Interviewer: What surface does this binder cover?

Designer: A largely hydrophobic patch, bordered by charged residues, on the type-F conjugative transfer system protein TraW from Gammaproteobacteria. All structures and outcomes here are model predictions, so experiments could show something different.

Interviewer: The target sequence is: MKKGLLTLLLISGVAQAKNLGTWGEMYPIAEQDMLTTIQTRLKAMEASGEMAREQEAFKQRVIENTLRPRPVEGLTLAQENTTHYIDPSLTVSEDLKDHQGRVFAHKGQVINPLDTVPFTDTLYFIDADNPQQLAWMKAQKPGTLTYRVILVNGDVREATNALNTRIYFDQDGSLCRKFKLKAIPARVTLAEDRRRLRVDTFALDAPEVKP

And the starting minibinder, of 94 residues, is: SEEEKEKIFKALVIIQGKREVKKEEEDKIEDEEDKEAIETRSELIKLMIRSYWIGDDEEMKRLARKFLEVGDSYPHVLDGAEIMIMKLLREYLQ

Predicted starting complex, target first:
């Protein structure tokens, strides 16, 4: 009863909002705009050729960037195994106000997001054009239920086929900057103290070396 | 933008932290649909925080849309900070 009632209300709420929006948008095509409507339609037909070409060029750039995005800059192949830690604490840079102007977080307040929501993923950063890093990734056994393979370089479709898992790409390098990565392959996990993030990098320059 | 996402992230973390302290006030709500809406929004906040950490912008946008849907459907149980979050999320989704 409780689950069914919430489902019905959610469905009804969405339907009502959709219907109201649809009806409100459809009715007021005024008759005095008929000539303007004809002129607008004619301009749209003329512009559609140019707009179609610009949209196709944009789509091709999106396709190319999606399949092989621009590589993340500033990263090197790891030469030694390293570990470093990230303190994820943030300082509130300006008072945060609710809709009534009441301050609910003060400038200078320090927060650690891990106190609120733990980091439960394992993140792997690899260059998929490097066969040693692909083999390294295939051998990984993440200690968390969820993990992600994040490319810093390479073809996403080819990496998906090679690794049989969903592949992400760190476009513009924002994750690498967030985790202060300088070398790859790398792994990001929750640190042992549960208050920091742990970043490990792995030297794979001797693939025949076994423990 | 990264600045918009970071502002949203900070606000979500603060609001979720305060909600955990306010658990007693939420227990006074007797309408089961209102309680479920509040709990759903709390879970969406947690998932948006995770999406920020892992850089999943599409999931962030998907969760933001769901947050707005629940907030619009149950506006009487939104607090003032959540109303501001909804404004930030609408701007982010443009």

We compare each mutant with the best design so far, called the reference. Is Trp53 to Leu, in the binder's second helix, an improvement for binding?

Designer: Yes, a predicted improvement, and it becomes the reference. Tryptophan lies against the target's Pro88, Pro113, Phe119 and Leu197, while leucine keeps only Pro113. But the binder shifts, bringing its Lys7 onto target Leu96 and its Lys10 onto target Ile111. Less bulk may let the first helix settle closer.

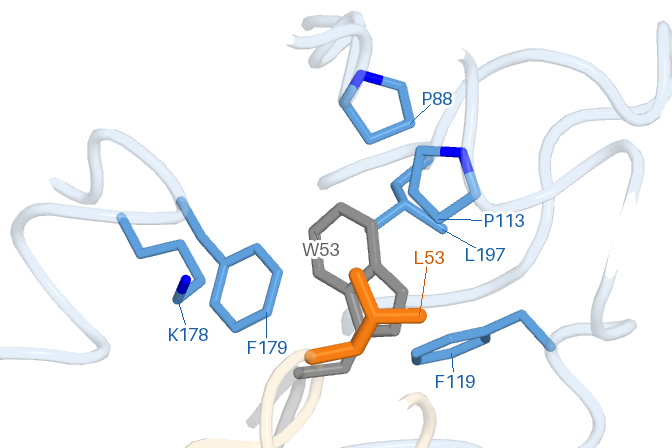
Trp53 to Leu, with the old side chain gray, the new one orange, and target residues including Pro88, Pro113 and Phe119 blue. In every panel, a dashed line is a polar contact in that particular model; the text goes by what most predictions agree on, which may be fewer bonds.

Interviewer: Does Lys18 to Ile, in the first helix, compromise binding?

Designer: Yes, severely, in the prediction. Lysine hydrogen-bonds to the backbone of target Phe104, whereas isoleucine can only rest against that residue. The binder moves, and its Lys7 and Lys10 lose their polar links to target Glu94 and Thr91. Removing one anchor may unsettle the whole helix.

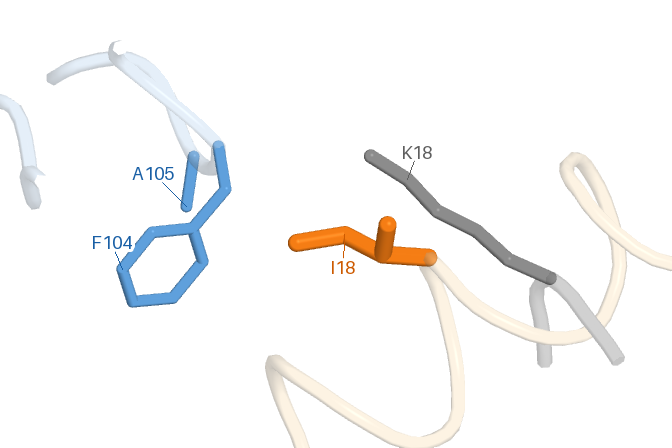
Lys18 to Ile beside target Phe104 and Ala105.

Interviewer: If we swap in Lys18 to Val, with Ala81 to Asn in the fourth helix, does the binder hold on any differently?

Designer: Yes, it is predicted to lose some hold. Valine also cannot hydrogen-bond to target Phe104, and asparagine only grazes Asp98 and Phe104, where alanine sits against the latter. Binder Gly80 loses its backbone hydrogen bond to target His99. Either edit could be responsible, and neither is kept.

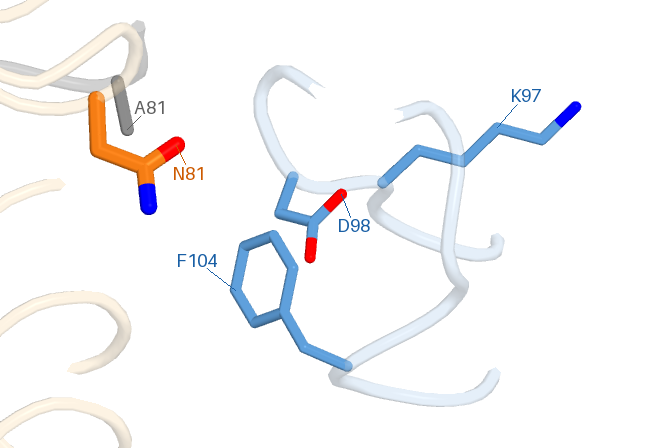
Ala81 to Asn near target Lys97, Asp98 and Phe104, with the old binder overlaid on the new pose.

Interviewer: Is Phe9 to Met with Lys10 to Tyr, both in the first helix, predicted to improve on the reference?

Designer: Yes, and this mutant becomes the reference. Tyrosine keeps lysine's contacts with target Leu90 and Ile111 and spreads over Thr91, Val92 and Leu96. It trades a hydrogen bond to Thr91 for bonds to the backbone and side chain of Ser93. Methionine keeps target Leu90 but gives up Pro113. A ring with a polar tip seems suited to this hydrophobic patch and its polar rim, though the edits aren't separated. The binder also shifts and loses its Lys18 hydrogen bond, so that bond appears dispensable here.

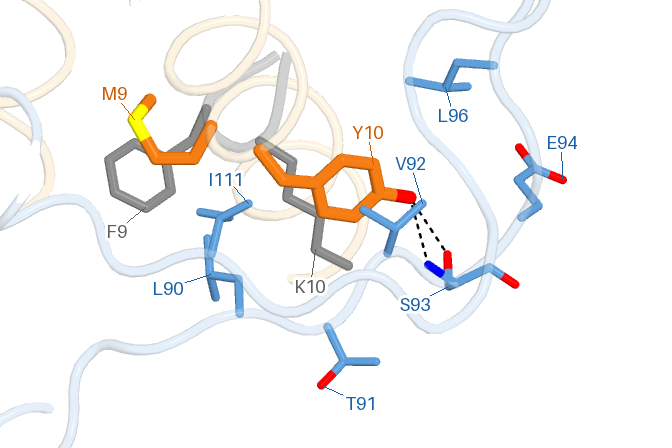
Phe9 to Met and Lys10 to Tyr among target Leu90, Val92, Ser93, Leu96 and Ile111.

Interviewer: Does Tyr74 to Phe in a loop, plus Gly80 to Asp in the fourth helix, give better affinity?

Designer: No, predicted affinity is about equal, so the reference stays. Neither ring at position 74 makes lasting contact with the target. Aspartate keeps glycine's backbone bond to target His99 and adds a salt bridge to Arg102, but sits near the negative Asp98. Attraction and repulsion may cancel.

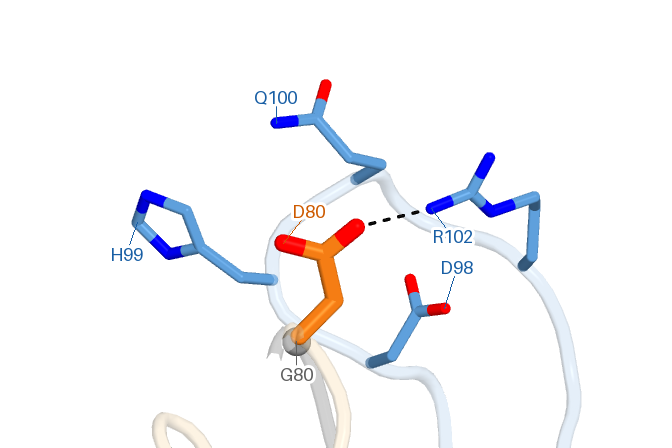
Gly80 to Asp beside target Asp98, His99 and Arg102.

Interviewer: What does Tyr10 to Phe with Val13 to Tyr, a helical turn along, do to binding?

Designer: It weakens predicted binding. Phenylalanine touches more of the target but lacks the hydroxyl that bonds to Ser93. At position 13, tyrosine keeps target Ile111, leaves Pro113, and reaches Asn112 and Asp115, hydrogen-bonding to the latter. Binder Ile14 meanwhile loses much of its packing. The missing hydroxyl, the added bulk or both could explain the loss.

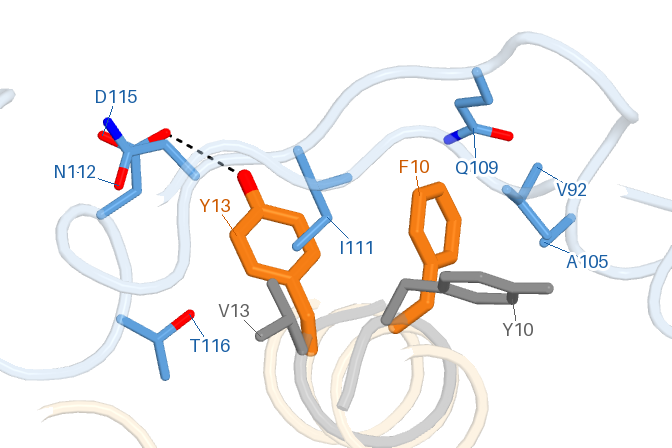
Tyr10 to Phe and Val13 to Tyr near target Val92, Ile111, Asn112 and Asp115.

Interviewer: Is Gly80 to Asp alone an improvement over the reference?

Designer: No, it is computed to be on par. Again the backbone bond to target His99 survives, and the new carboxylate meets both Arg102 and Asp98. A salt bridge may bring little when a like charge sits beside it.

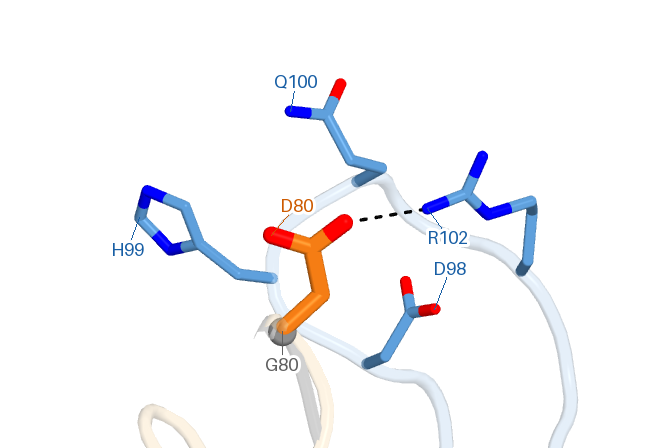
Gly80 to Asp near target Asp98, His99, Gln100 and Arg102, with the old binder overlaid on the new pose.

Interviewer: Does Met9 to Ser compromise binding?

Designer: No, it matches the reference in the prediction. Methionine leans on target Leu90, which serine hardly reaches. The binder shifts, and its Ala11 leaves target Phe104. Those contacts apparently contribute little, which hints that Tyr10 matters more than Met9. The reference still keeps methionine.

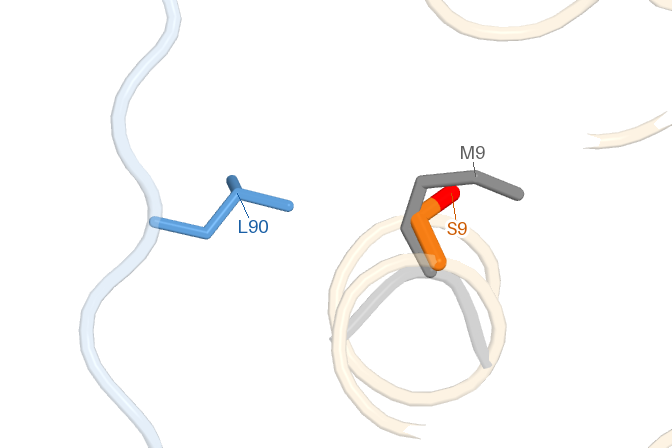
Met9 to Ser beside target Leu90, with the old binder overlaid on the new pose.

Interviewer: If we swap in Met84 to Glu, in the fourth helix, does the hold change?

Designer: Not really; the modelled hold is the same as before. Both side chains lie against target Phe104, perhaps because glutamate's carbon stem can stand in for methionine's.

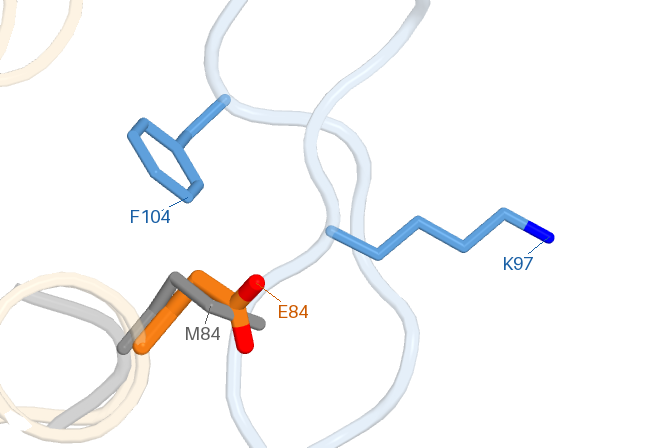
Met84 to Glu near target Lys97 and Phe104.

Interviewer: Is Arg50 to Lys in the second helix, with Glu58 to Asp in the third, predicted to be an improvement?

Designer: No, roughly equal. Lysine preserves the salt bridge to target Asp121 and avoids arginine's closeness to the positive Arg148. Position 58 has no stable contact either way. Binder Lys18 regains its hydrogen bond, while Ile54 loses touch with target Asp121. Either positive side chain seems adequate at position 50.

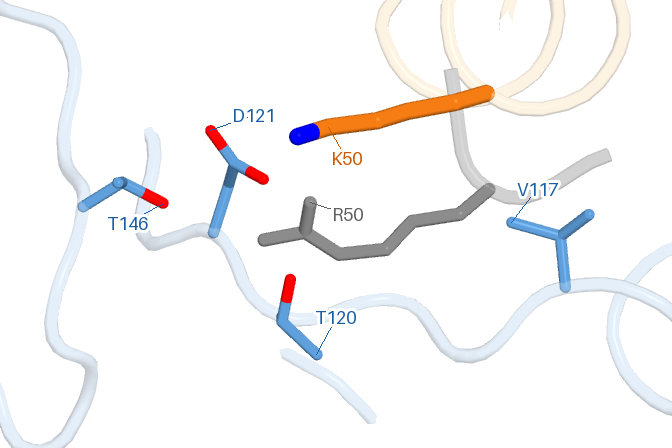
Arg50 to Lys near target Val117, Thr120, Asp121 and Thr146.

Interviewer: Does combining Gly80 to Asp with Met84 to Glu give better affinity?

Designer: No, expected affinity is about equal. Aspartate again sits by target Asp98 and Arg102, and glutamate takes methionine's place on Phe104. Edits that are neutral separately stay neutral together here.

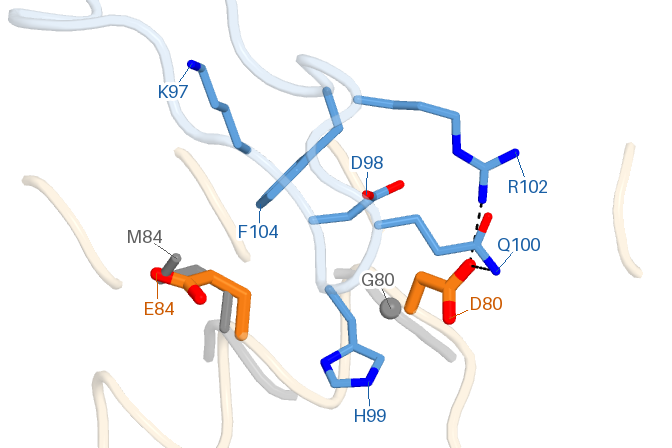
Gly80 to Asp and Met84 to Glu beside target Asp98, His99, Arg102 and Phe104.

Interviewer: What does Val13 to Ala with Leu53 to Val do to binding?

Designer: Nothing notable; predicted binding holds steady. Val13 rests on target Ile111 and Pro113, whereas alanine just brushes Ile111 and Thr116. In the current reference, Leu53 meets target Pro88, Pro113, Leu114 and Phe119, and valine exchanges Pro88 for Leu197. Smaller hydrophobic side chains seem tolerated, at least as a pair.

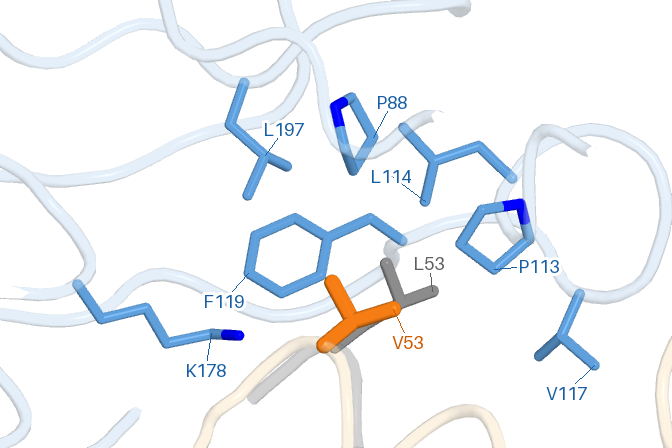
Leu53 to Val among target Pro88, Pro113, Leu114, Phe119 and Leu197.

Interviewer: Is Ile14 to Leu, in the first helix, an improvement?

Designer: No, it is predicted to be on par. Leucine retains target Ala105, Gln109 and Ile111 but loses Phe104, while binder Tyr10 trades target Leu90 for Ala105. Similar size and hydrophobicity probably make up for the different branching.

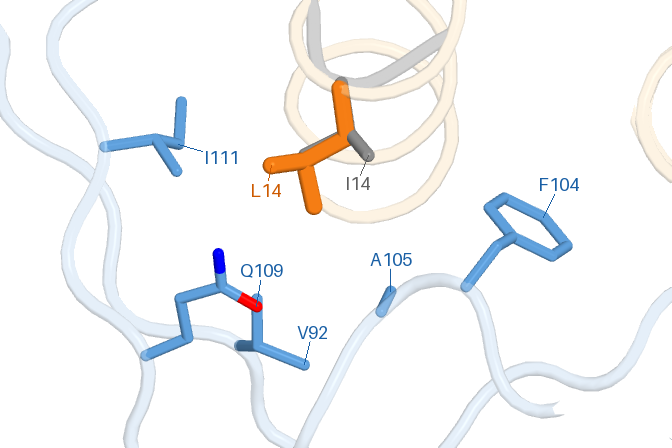
Ile14 to Leu near target Phe104, Ala105, Gln109 and Ile111.

Interviewer: Does Tyr10 to Leu with Leu53 to Trp compromise binding?

Designer: Yes, the predicted loss is large. Leucine at position 10 keeps target Leu90, Val92 and Ile111, but loses Thr91, Leu96 and the Ser93 hydrogen bonds. Tryptophan gains target Lys178 and Leu197 and leaves Leu114. The binder moves, taking its Ala11 and Ile15 off target Phe104. Both edits remove residues introduced in earlier gains, so both may contribute.

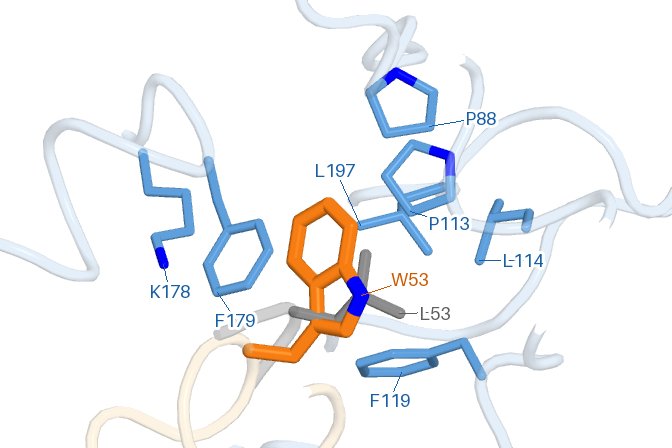
Leu53 to Trp among target Pro88, Pro113, Phe119, Lys178 and Leu197.

Interviewer: If we swap in Glu2 to Asp, at the start of the first helix, does the binder hold on differently?

Designer: Not really; the predicted hold is unchanged. Neither side chain engages the target consistently, and the charge stays the same.

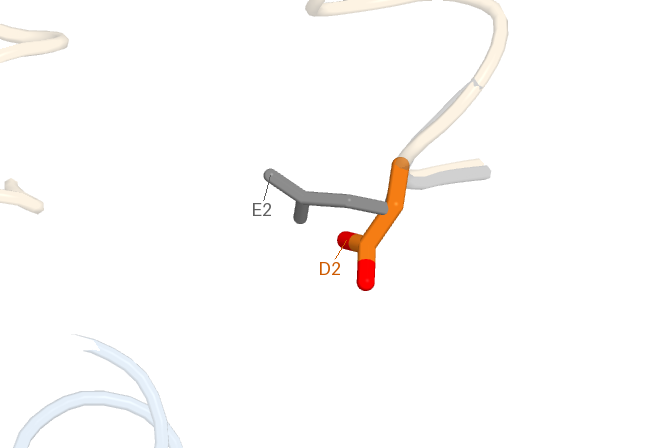
Glu2 to Asp, with no target residue close enough to be drawn.

Interviewer: Which design comes out best overall?

Designer: The one carrying Trp53 to Leu, Phe9 to Met and Lys10 to Tyr. It is predicted to bind far better than the start, with a confidently modelled interface. Its sequence is: SEEEKEKIMYALVIIQGKREVKKEEEDKIEDEEDKEAIETRSELIKLMIRSYLIGDDEEMKRLARKFLEVGDSYPHVLDGAEIMIMKLLREYLQ

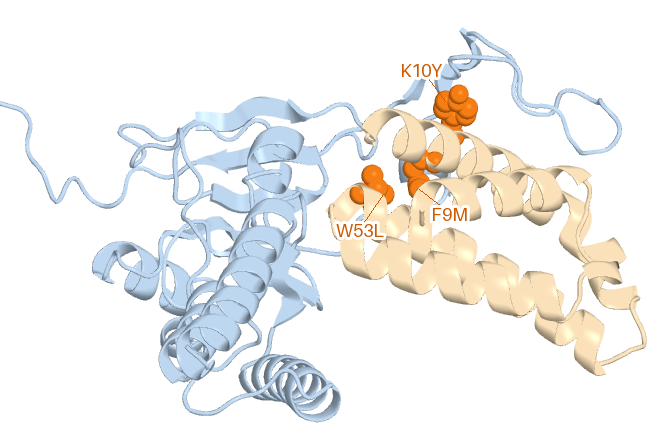
The final complex, with the target pale blue, the binder pale orange, and the changed side chains Met9, Tyr10 and Leu53 as orange spheres.

Interviewer: So what does this target want from a binder?

Designer: The predictions favor hydrophobic packing from the first two helices, with polar links at the edges. At binder position 10 they favor tyrosine, which covers the target's Leu90 to Leu96 stretch and bonds to Ser93. At 53 they favor leucine or valine against target Pro113 and Phe119. Position 13 suits a small hydrophobic residue, and 14 takes isoleucine or leucine.

Around that core, a positive residue at 50 pairs with target Asp121, binder Asp56 pairs with target Arg148, and the backbone at 80 bonds to target His99, though no mutant isolates the value of those links. Positions 9, 80 and 84 accept the polar replacements tried without gaining from them.

The predictions argue against isoleucine or valine in place of Lys18 and against tryptophan at 53. Less certainly, because these came in paired edits, they also argue against losing the Tyr10 hydroxyl, a large ring at 13, and asparagine at 81.